Side-chain swaps in a minibinder against UPF0301 protein KR76_08035

The target is the bacterial UPF0301 protein KR76_08035.

Target sequence: MSSEVRALAPGQLLLAAPELLDPNFADTVVLLLDVNDDGALGVVLNRPTALPVAEVLGEWGDVVEEPELLFQGGPVSTDGALAVALAAPGGEQAAGFQPLWDRIGLLDLDTPRELVEGTVDRLRIFAGYAGWGAGQLQAEIAEGSWYVVPGHVEDVFLGDTRDLRRQVLRRQPGDLALHATRPSDPELN

Starting binder sequence: RAFRAAYELDPERFSPRQRRLLRAGQRLFSPEVREALRAYFENKDPDDQEALAEFLRRALRRR

Computed backbone of the complex, before any changes:
């Protein structure tokens, strides 16, 4: 039983436990975008693709945070893009921005680029997402599939996400920090 | 020890709030891009995914 499954909240990170071997989630860091009694929605932060945003979404390639690549956000609805944005101060009010927590929200990519200028500080675009039905995420946490930790804005827009899981684990108190020294990648000693 | 993965969840089972967020926030790629991405994501081998991404990038640029 995961002892501290308190209220889950947007902005927390789900860290895949080493025992979670599903190829869609092994070694992932998932950002919770929304969560309530009826389910949860998230995106995988640390799976960049090799596909430049400019090639698949044109003008948005100039706006996204480095690397300017499309990220694989999860296995659901991979034929669609979700844009996670950090609004500039005051930009939370702009058309096309759906606030989630703090200055993080979803940007409607059908919004004219001209209306976005100056309202968005950082942007990352994900193909697909992760979703859980009622009670499902809580059950997976209770079975030990995920560690739940606070997220930081810098986690969402990190340039080199290969080290994200380890960086997040190392800043945690107690036993979670020990997991940062046990790589899921065989190349780490 | 196989965990059920979230990707098997029917998206229509999300809460009304989550479905509204997805409608407002998710934009479908163009049909050509969707076909290319389907091939990319259905390949489960990471090495093949990287090679396929390079191939698809060239195909999407087509000149």
């Amino acid at each position: 039983m995961s002892s501290e499954v308190r209220a889950l909240a947007p902005g927390q990170l789900l860290l895949a436990a080493p025992e979670l071997l599903d190829p869609n989630f092994a070694d992932t860091v998932v950002l919770l975008l929304d969560v309530n009694d009826d389910g949860a929605l998230g995106v995988v932060l640390n799976r960049p693709t090799a596909l430049p945003v400019a090639e698949v979404l044109g003008e948005w390639g100039d706006v996204v945070e480095e690397p300017e690549l499309l990220f694989q956000g999860g296995p659901v609805s991979t034929d669609g893009a979700l844009a996670v944005a950090l609004a500039a101060p005051g930009g939370e009010q702009a058309a096309g921005f759906q606030p989630l927590w703090d200055r993080i929200g979803l940007l409607d990519l059908d919004t004219p680029r001209e209306l976005v200028e100056g309202t968005v500080d950082r942007l990352r675009i994900f193909a697909g997402y992760a979703g859980w039905g009622a009670g499902q995420l809580q059950a997976e946490i209770a079975e030990g599939s995920w560690y739940v930790v606070p997220g930081h804005v810098e986690d969402v827009f990190l340039g080199d996400t290969r080290d994200l899981r380890r960086q997040v684990l190392r800043r945690q108190p107690g036993d979670l920090a020990l997991h940062a020294t046990r790589p899921s990648d065989p190349e780490l000693n | 020890r196989a965990f059920r993965a979230a990707y098997e969840l029917d998206p229509e089972r999300f809460s009304p709030r989550q479905r509204r967020l997805l409608r407002a926030g998710q934009r479908l790629f163009s049909p050509e891009v969707r076909e290319a991405l389907r091939a990319y994501f259905e390949n489960k081998d990471p090495d093949d995914q990287e090679a396929l991404a390079e191939f698809l990038r060239r195909a999407l640029r087509r000149r």

Every structure and every change in binding described here is a computational prediction that has not been checked by measurement.

1. Phe14Gln/Leu28Phe/Phe41Tyr is made on the starting binder, our first template. Phe14 rests against the target's Tyr129 and Gly131, Leu28 against its Asp79, and Phe41, in helix 2, against its Thr49, Gln72, Thr78 and Ala127. The binding outlook is likely neutral, so the template stays. Gln14 hydrogen-bonds to Tyr129 and Phe28 also reaches the target's Gly80, but Tyr41 keeps only Thr78. Gains and losses may cancel, though the swaps cannot be judged separately.

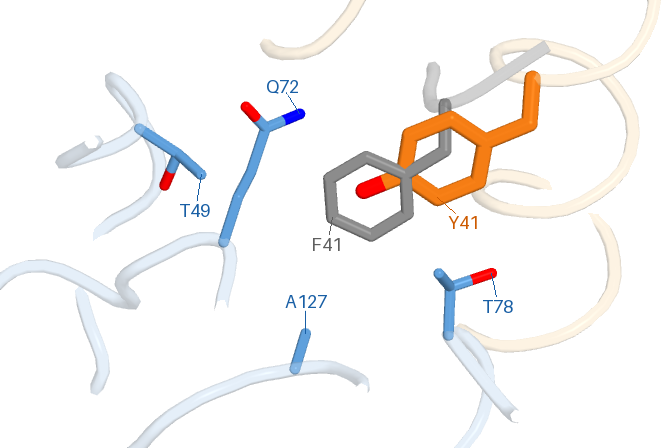
Phe41Tyr beside target Thr49, Gln72, Thr78 and Ala127, with the old side chain gray, the new one orange and target residues blue. Here and below, any dashes link polar atoms that lie close in one sampled model; only those that persist from model to model count as bonds in the text.

2. Arg61Asp reverses a charge in helix 3, where the arginine forms a salt bridge with the target's Glu55. The modelled interface is plausibly as stable as before, and the template is unchanged. Asp61 puts a negative charge near Glu55, while the binder's Leu60 picks up contact with that glutamate. Exposed salt bridges often contribute little because water competes for both partners, which may be the case here.

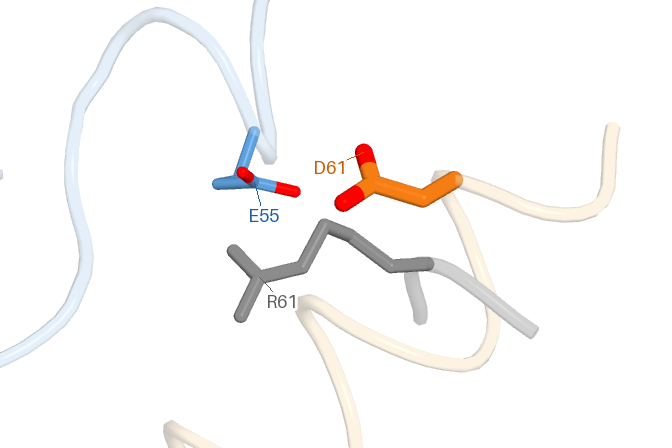
Arg61Asp beside target Glu55.

3. Leu9Ile/Leu37His/Leu60Gln replaces three leucines. Leu9 lies against the target's Gly131 and Trp132, Leu37 in helix 2 meets its Leu70, and Leu60 only grazes its Val56. The predicted verdict is detrimental, and the variant is dropped. It cannot be placed reliably on the target, so there are no new contacts to read. Putting polar histidine into a leucine-to-leucine contact is a reasonable suspect, but either of the other swaps could contribute.

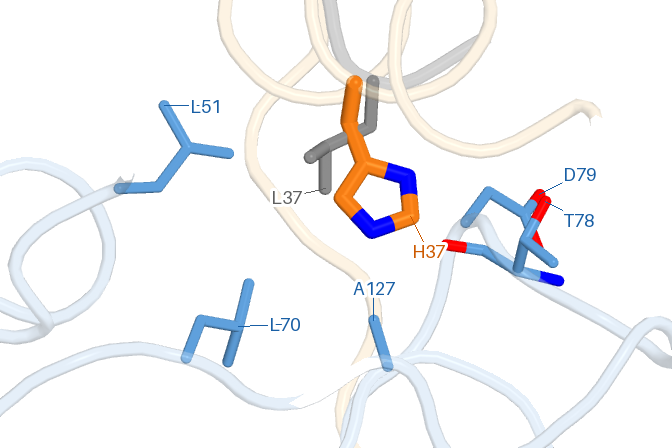
Leu37His with target Leu51, Leu70, Thr78, Asp79 and Ala127.

4. Arg57Ile changes a helix 3 residue that hydrogen-bonds to the backbone of the target's Ala50 and lies along its Pro52 and Glu55. Predicted affinity shows a large improvement, and this variant becomes the template. Ile57 gives up the hydrogen bond but keeps the Pro52 and Glu55 contacts. My reading is that a compact hydrophobic side chain suits the proline ring better, covering it without the cost of immobilizing and partly dehydrating a long, charged arginine.

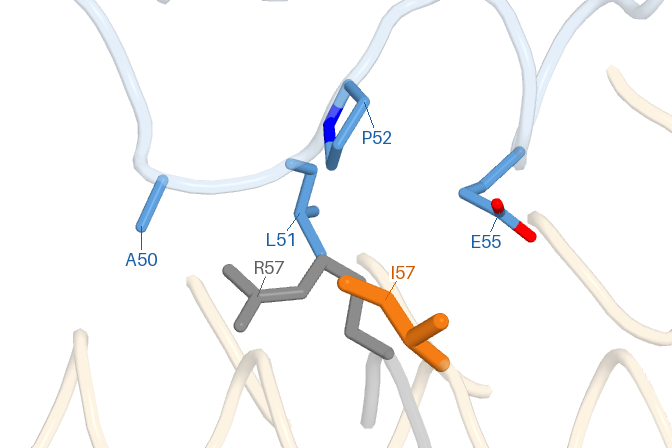
Arg57Ile with target Ala50, Leu51, Pro52 and Glu55.

5. Gly25Phe adds a ring in helix 1, where the glycine just brushes the target's Ala81, Leu82, Ala83 and Leu107. The binding outlook is likely strongly negative, so Gly25 stays. Phe25 contacts the target's Ser77, Gly80, Ala81, Leu82, Gly128 and Tyr129, while the binder's Gln26 loses its hydrogen bond to the Ser77 backbone. Gln26 already occupies much of that surface, so the ring probably crowds a filled site. Extra contacts need not mean a better fit.

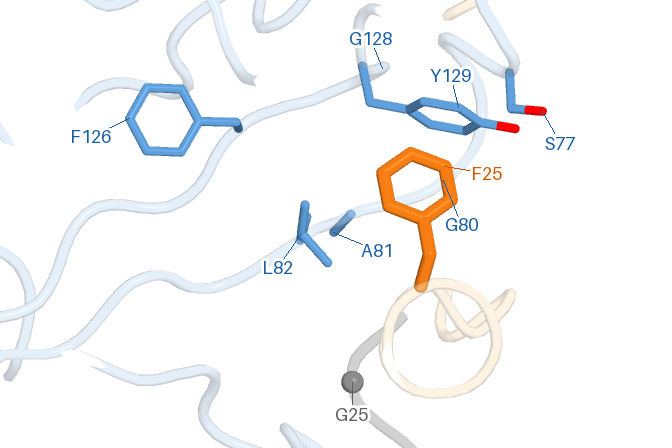
Gly25Phe, with the old binder laid onto the new pose, among target Ser77, Gly80, Ala81, Leu82 and Tyr129.

6. Leu9Phe enlarges a residue in the binder's N-terminal loop that, in the current template, only skims the target's Val76. The interface is predicted to be about as stable as before, and the swap is not kept. Phe9 finds no consistent partner on the target. In this setting, one loosely engaged side chain seems to have replaced another.

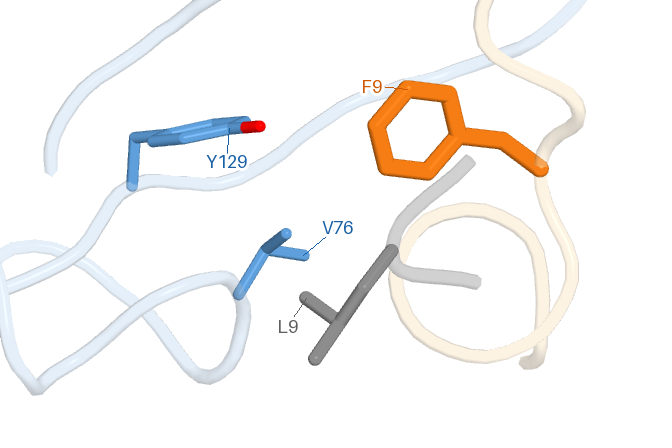
Leu9Phe near target Val76 and Tyr129, with the old binder laid onto the new pose.

7. Leu21Ala shortens a helix 1 side chain that sits against the target's Asp34 and Leu100, both in strands. The computed verdict is strongly detrimental, and the template keeps its leucine. The variant has no dependable bound arrangement. Alanine is generally comfortable in helices, so the likelier problem is the loss of hydrophobic bulk that seats this helix on the strands.

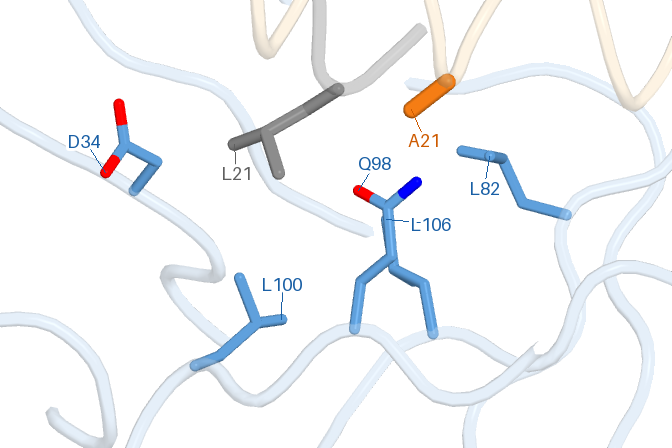
Leu21Ala, laid onto the earlier design's pose, with target Asp34, Leu82, Gln98, Leu100 and Leu106.

8. Leu21Gln puts a polar side chain of similar size in the same spot, against the target's Asp34 and Leu100. Predicted affinity declines from the template, though less than with alanine, and the variant is set aside. Gln21 keeps Asp34 but loses Leu100, and the binder's Arg17 and Gln18 also lose contacts with Asp34. Together, the two swaps suggest that size helps at position 21, but that Leu100 needs a nonpolar partner.

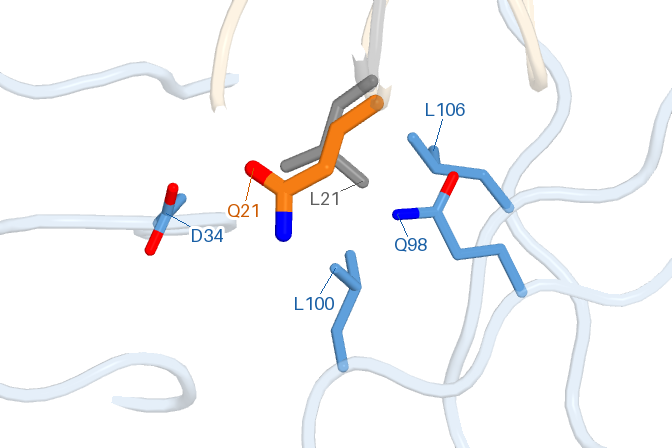
Leu21Gln with target Asp34, Gln98, Leu100 and Leu106.

9. Ala24Gly removes a helix 1 methyl group at the fringe of the target's Gln98 and Asp108. The binding outlook is likely neutral, and Ala24 is retained. Gly24 makes only glancing contact with Asp108. The methyl apparently adds little to the interface, and glycine's usual cost to a helix does not show in the result.

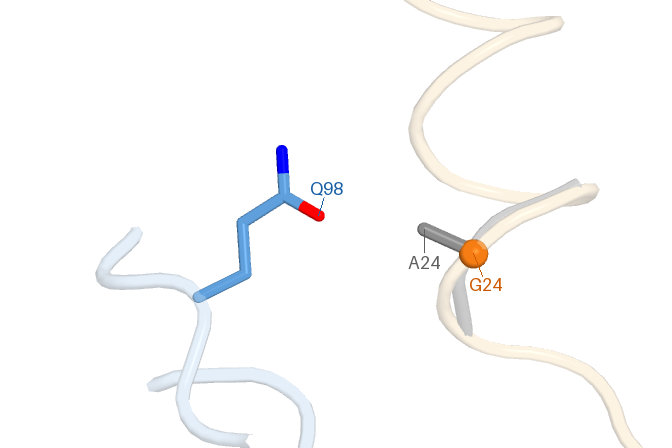
Ala24Gly near target Gln98.

10. Tyr40Phe removes a hydroxyl in helix 2. In the template, Tyr40 lies against the target's Thr49 and Leu51 and hydrogen-bonds to the backbone of its Ala50. The modelled interface is much less stable, so Tyr40 stays. Phe40 holds only Thr49. Since the hydroxyl is the sole chemical difference, its hydrogen bond probably both anchors this target loop and positions the ring against Leu51.

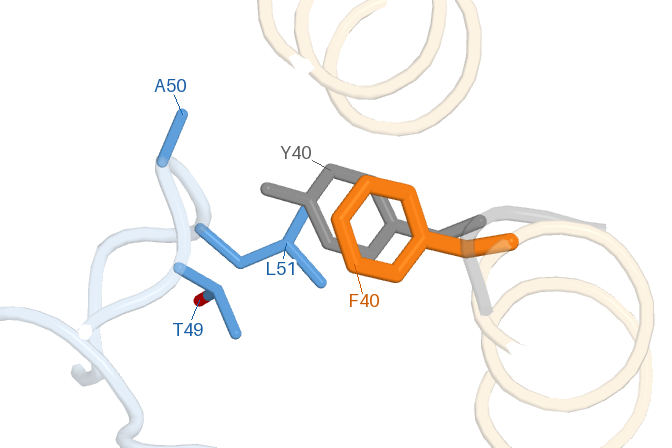
Tyr40Phe with target Thr49, Ala50 and Leu51.

11. Phe29Ile changes the loop between helices 1 and 2. Phe29 nestles among the target's Leu57, Leu70, Asp79, Gly80, Ala81 and Ala127, and makes a backbone-to-backbone hydrogen bond with Asp79. The predicted verdict is strongly detrimental, and the swap is discarded. Ile29 keeps that bond but touches only the target's Val56 and Asp79, and the binder's Gln26 loses its hydrogen bonds. Hydrophobicity alone seems insufficient: a short, branched side chain cannot fill the pocket as the flat ring does.

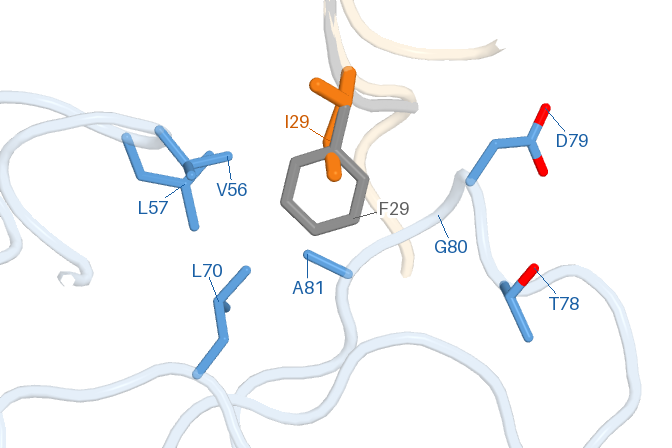
Phe29Ile with target Val56, Leu57, Leu70, Asp79, Gly80 and Ala81.

12. Lys44Glu reverses a charge in the loop after helix 2, where the lysine has no lasting contact with the target. Predicted affinity does not depart from the template, which stands. Glu44 is equally unengaged, presumably because this position faces mostly water.

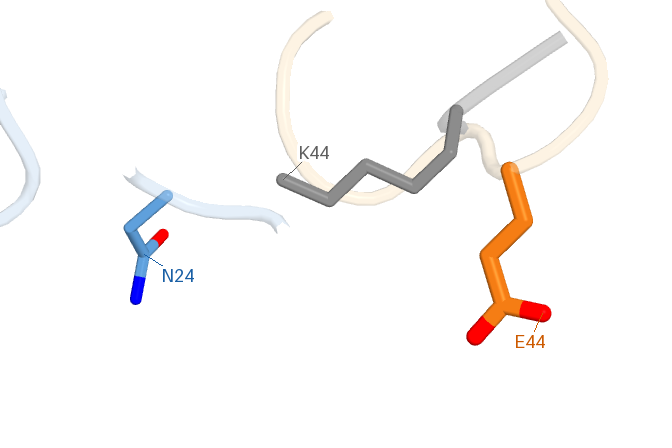
Lys44Glu with target Asn24.

13. Arg4Phe/Leu9Phe/Phe14Leu reworks the N-terminal loop. Arg4 has no regular partner, Leu9 skims the target's Val76, and Phe14 meets its Leu41, Tyr129 and Gly131. The binding outlook is likely positive, and all three swaps join Ile57 in the new template. Phe4 reaches the target's Asp22, Phe9 settles against Val76, Gly131 and Trp132, and Leu14 keeps Tyr129 and Gly131. The binder's Arg13 also gains a hydrogen bond to the target's Gln136. Leu9Phe alone was predicted to be neutral, so any benefit from it depends on its companions. Perhaps the smaller Leu14 makes room for the ring, but no single swap can take the credit.

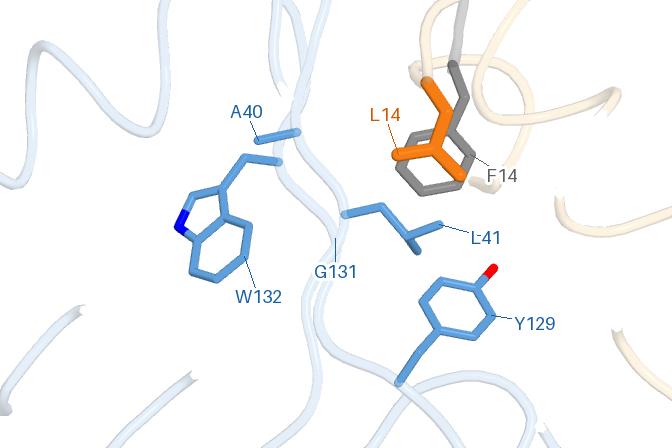
Phe14Leu with target Ala40, Leu41, Tyr129, Gly131 and Trp132.

14. Arg13Asn/Ser15Arg/Ala24His alters two loop residues and one in helix 1. Arg13 hydrogen-bonds to the target's Gln136, Ser15 hydrogen-bonds to its Asn36 and touches its Asp38, and Ala24 grazes its Gln98 and Asp108. The interface is predicted to be far less stable, so the template stays. Arg15 forms a salt bridge with Asp38 and His24 gains a backbone-mediated hydrogen bond with Gln98, but the bonds to Gln136 and Asn36 vanish. The binder's Gln18 also loses hydrogen bonds to the target's Asp34 and Ala40 backbone. The new pairings probably fail to replace a well-fitted polar network, though the blame cannot be divided.

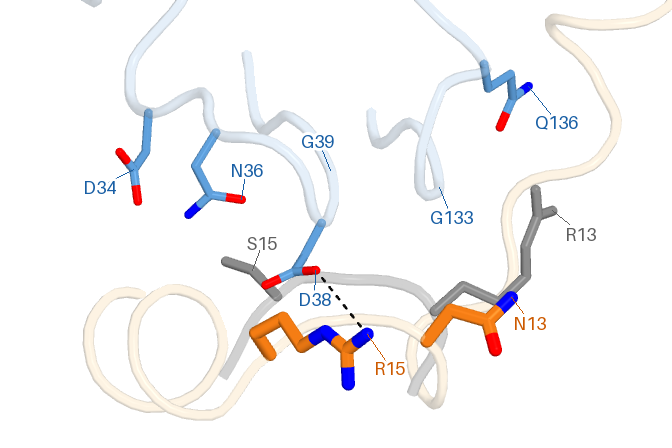
Ser15Arg and Arg13Asn with target Asp34, Asn36, Asp38 and Gln136.

15. Ala2Gly/Phe4Leu/Arg17Pro changes the N-terminus and helix 1. Ala2 has no settled contact, Phe4 touches the target's Asp22, and Arg17 forms a salt bridge with its Asp34. The computed verdict is strongly detrimental, and nothing is carried forward. The binder shifts on the target: Gly2 brushes Leu20, Glu143 and Ser145, Leu4 moves to Phe25, Glu140 and Trp146, and Pro17 meets Gln98. Proline cannot form the salt bridge and may distort the helix, making it a plausible but unproven cause.

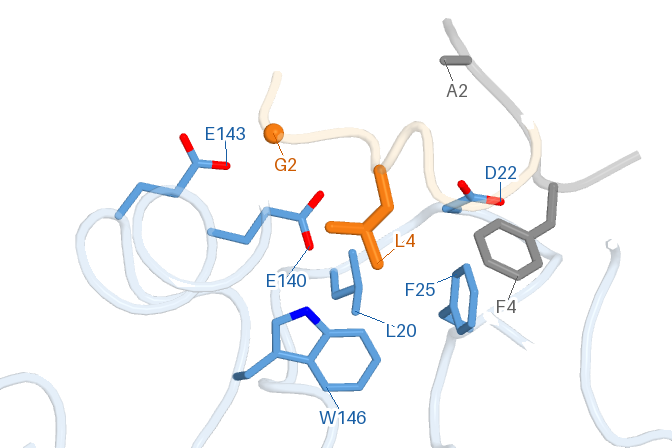
Phe4Leu and Ala2Gly, with the old binder laid onto the new pose, near target Leu20, Asp22, Phe25, Glu140, Glu143 and Trp146.

16. In Arg17Lys/Arg27Tyr/Leu37Ile, Arg17 again starts out paired with the target's Asp34, and Leu37 with its Leu70. Arg27 touches the target's Leu109, forms a salt bridge with its Asp110 and hydrogen-bonds to its Ala81, backbone to backbone. Predicted affinity is level with the template, which is kept. Lys17 preserves the salt bridge and Ile37 the Leu70 contact. Tyr27 keeps the backbone bond and lies against the target's Leu57, Leu109 and Asp110, perhaps making up for the lost charge pair. The binder's Gln26 loses its hydrogen bonds here too, so that loss alone need not be costly.

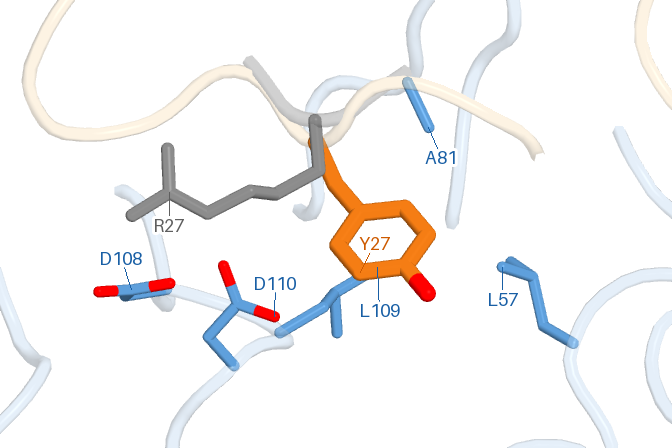
Arg27Tyr with target Leu57, Ala81, Leu109 and Asp110.

17. Phe3Ile/Gln26Met/Ala53Pro spans the binder. Phe3 has no persistent contact, while Ala53 in helix 3 touches the target's Ala50 and Leu51. Gln26 hydrogen-bonds to the backbones of the target's Ser77 and Gly80 and lies against its Ala81, Leu82 and Tyr129. The binding outlook is likely strongly negative, and the template stays. Ile3 reaches the target's Leu20, Met26 fills the same site without the hydrogen bonds, and Pro53 loses contact. The binder's Tyr40 also loses Leu51 and its bond to Ala50, and Ile57 leaves the target's Pro52. The echo of Tyr40Phe suggests that proline disturbs this patch, although the other swaps may share the blame.

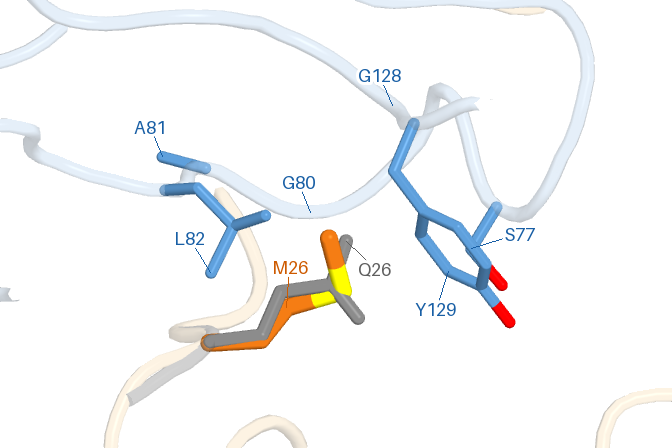
Gln26Met with target Ser77, Gly80, Ala81, Leu82 and Tyr129.

The best design overall is variant 13, which carries Arg4Phe/Leu9Phe/Phe14Leu/Arg57Ile. It is predicted to bind far better than the starting binder, with a confidently modelled interface.

Final binder sequence: RAFFAAYEFDPERLSPRQRRLLRAGQRLFSPEVREALRAYFENKDPDDQEALAEFLIRALRRR

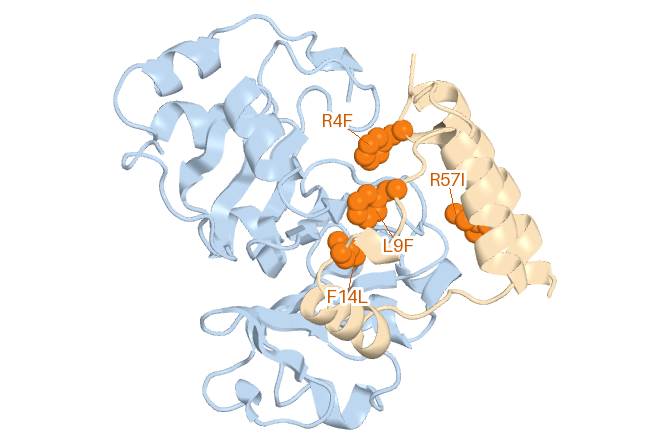
The final complex, with the target pale blue, the binder pale orange and the side chains that differ from the start as orange spheres.

For this target, the predictions most clearly favor a binder with leucine at 21 against the target's Leu100, an aromatic ring at 29 in the pocket around its Leu57 and Leu70, tyrosine at 40 bonding to its Ala50 backbone, and isoleucine at 57 over its Pro52. Glycine at 25 appears to leave needed room.

Less firmly, because the evidence comes from combined swaps, they favor Phe4, Phe9 and Leu14 together, a positive charge at 17, an aliphatic side chain at 37, and keeping Arg13, Ser15, Gln26 and Ala53. Charge at binder positions 44 and 61 seems to matter little. They argue against bulk at 25, a small or polar residue at 21, and losing the ring at 29 or the hydroxyl at 40. They also suggest caution with proline in the contacting helices, and with trading established hydrogen bonds for a new salt bridge.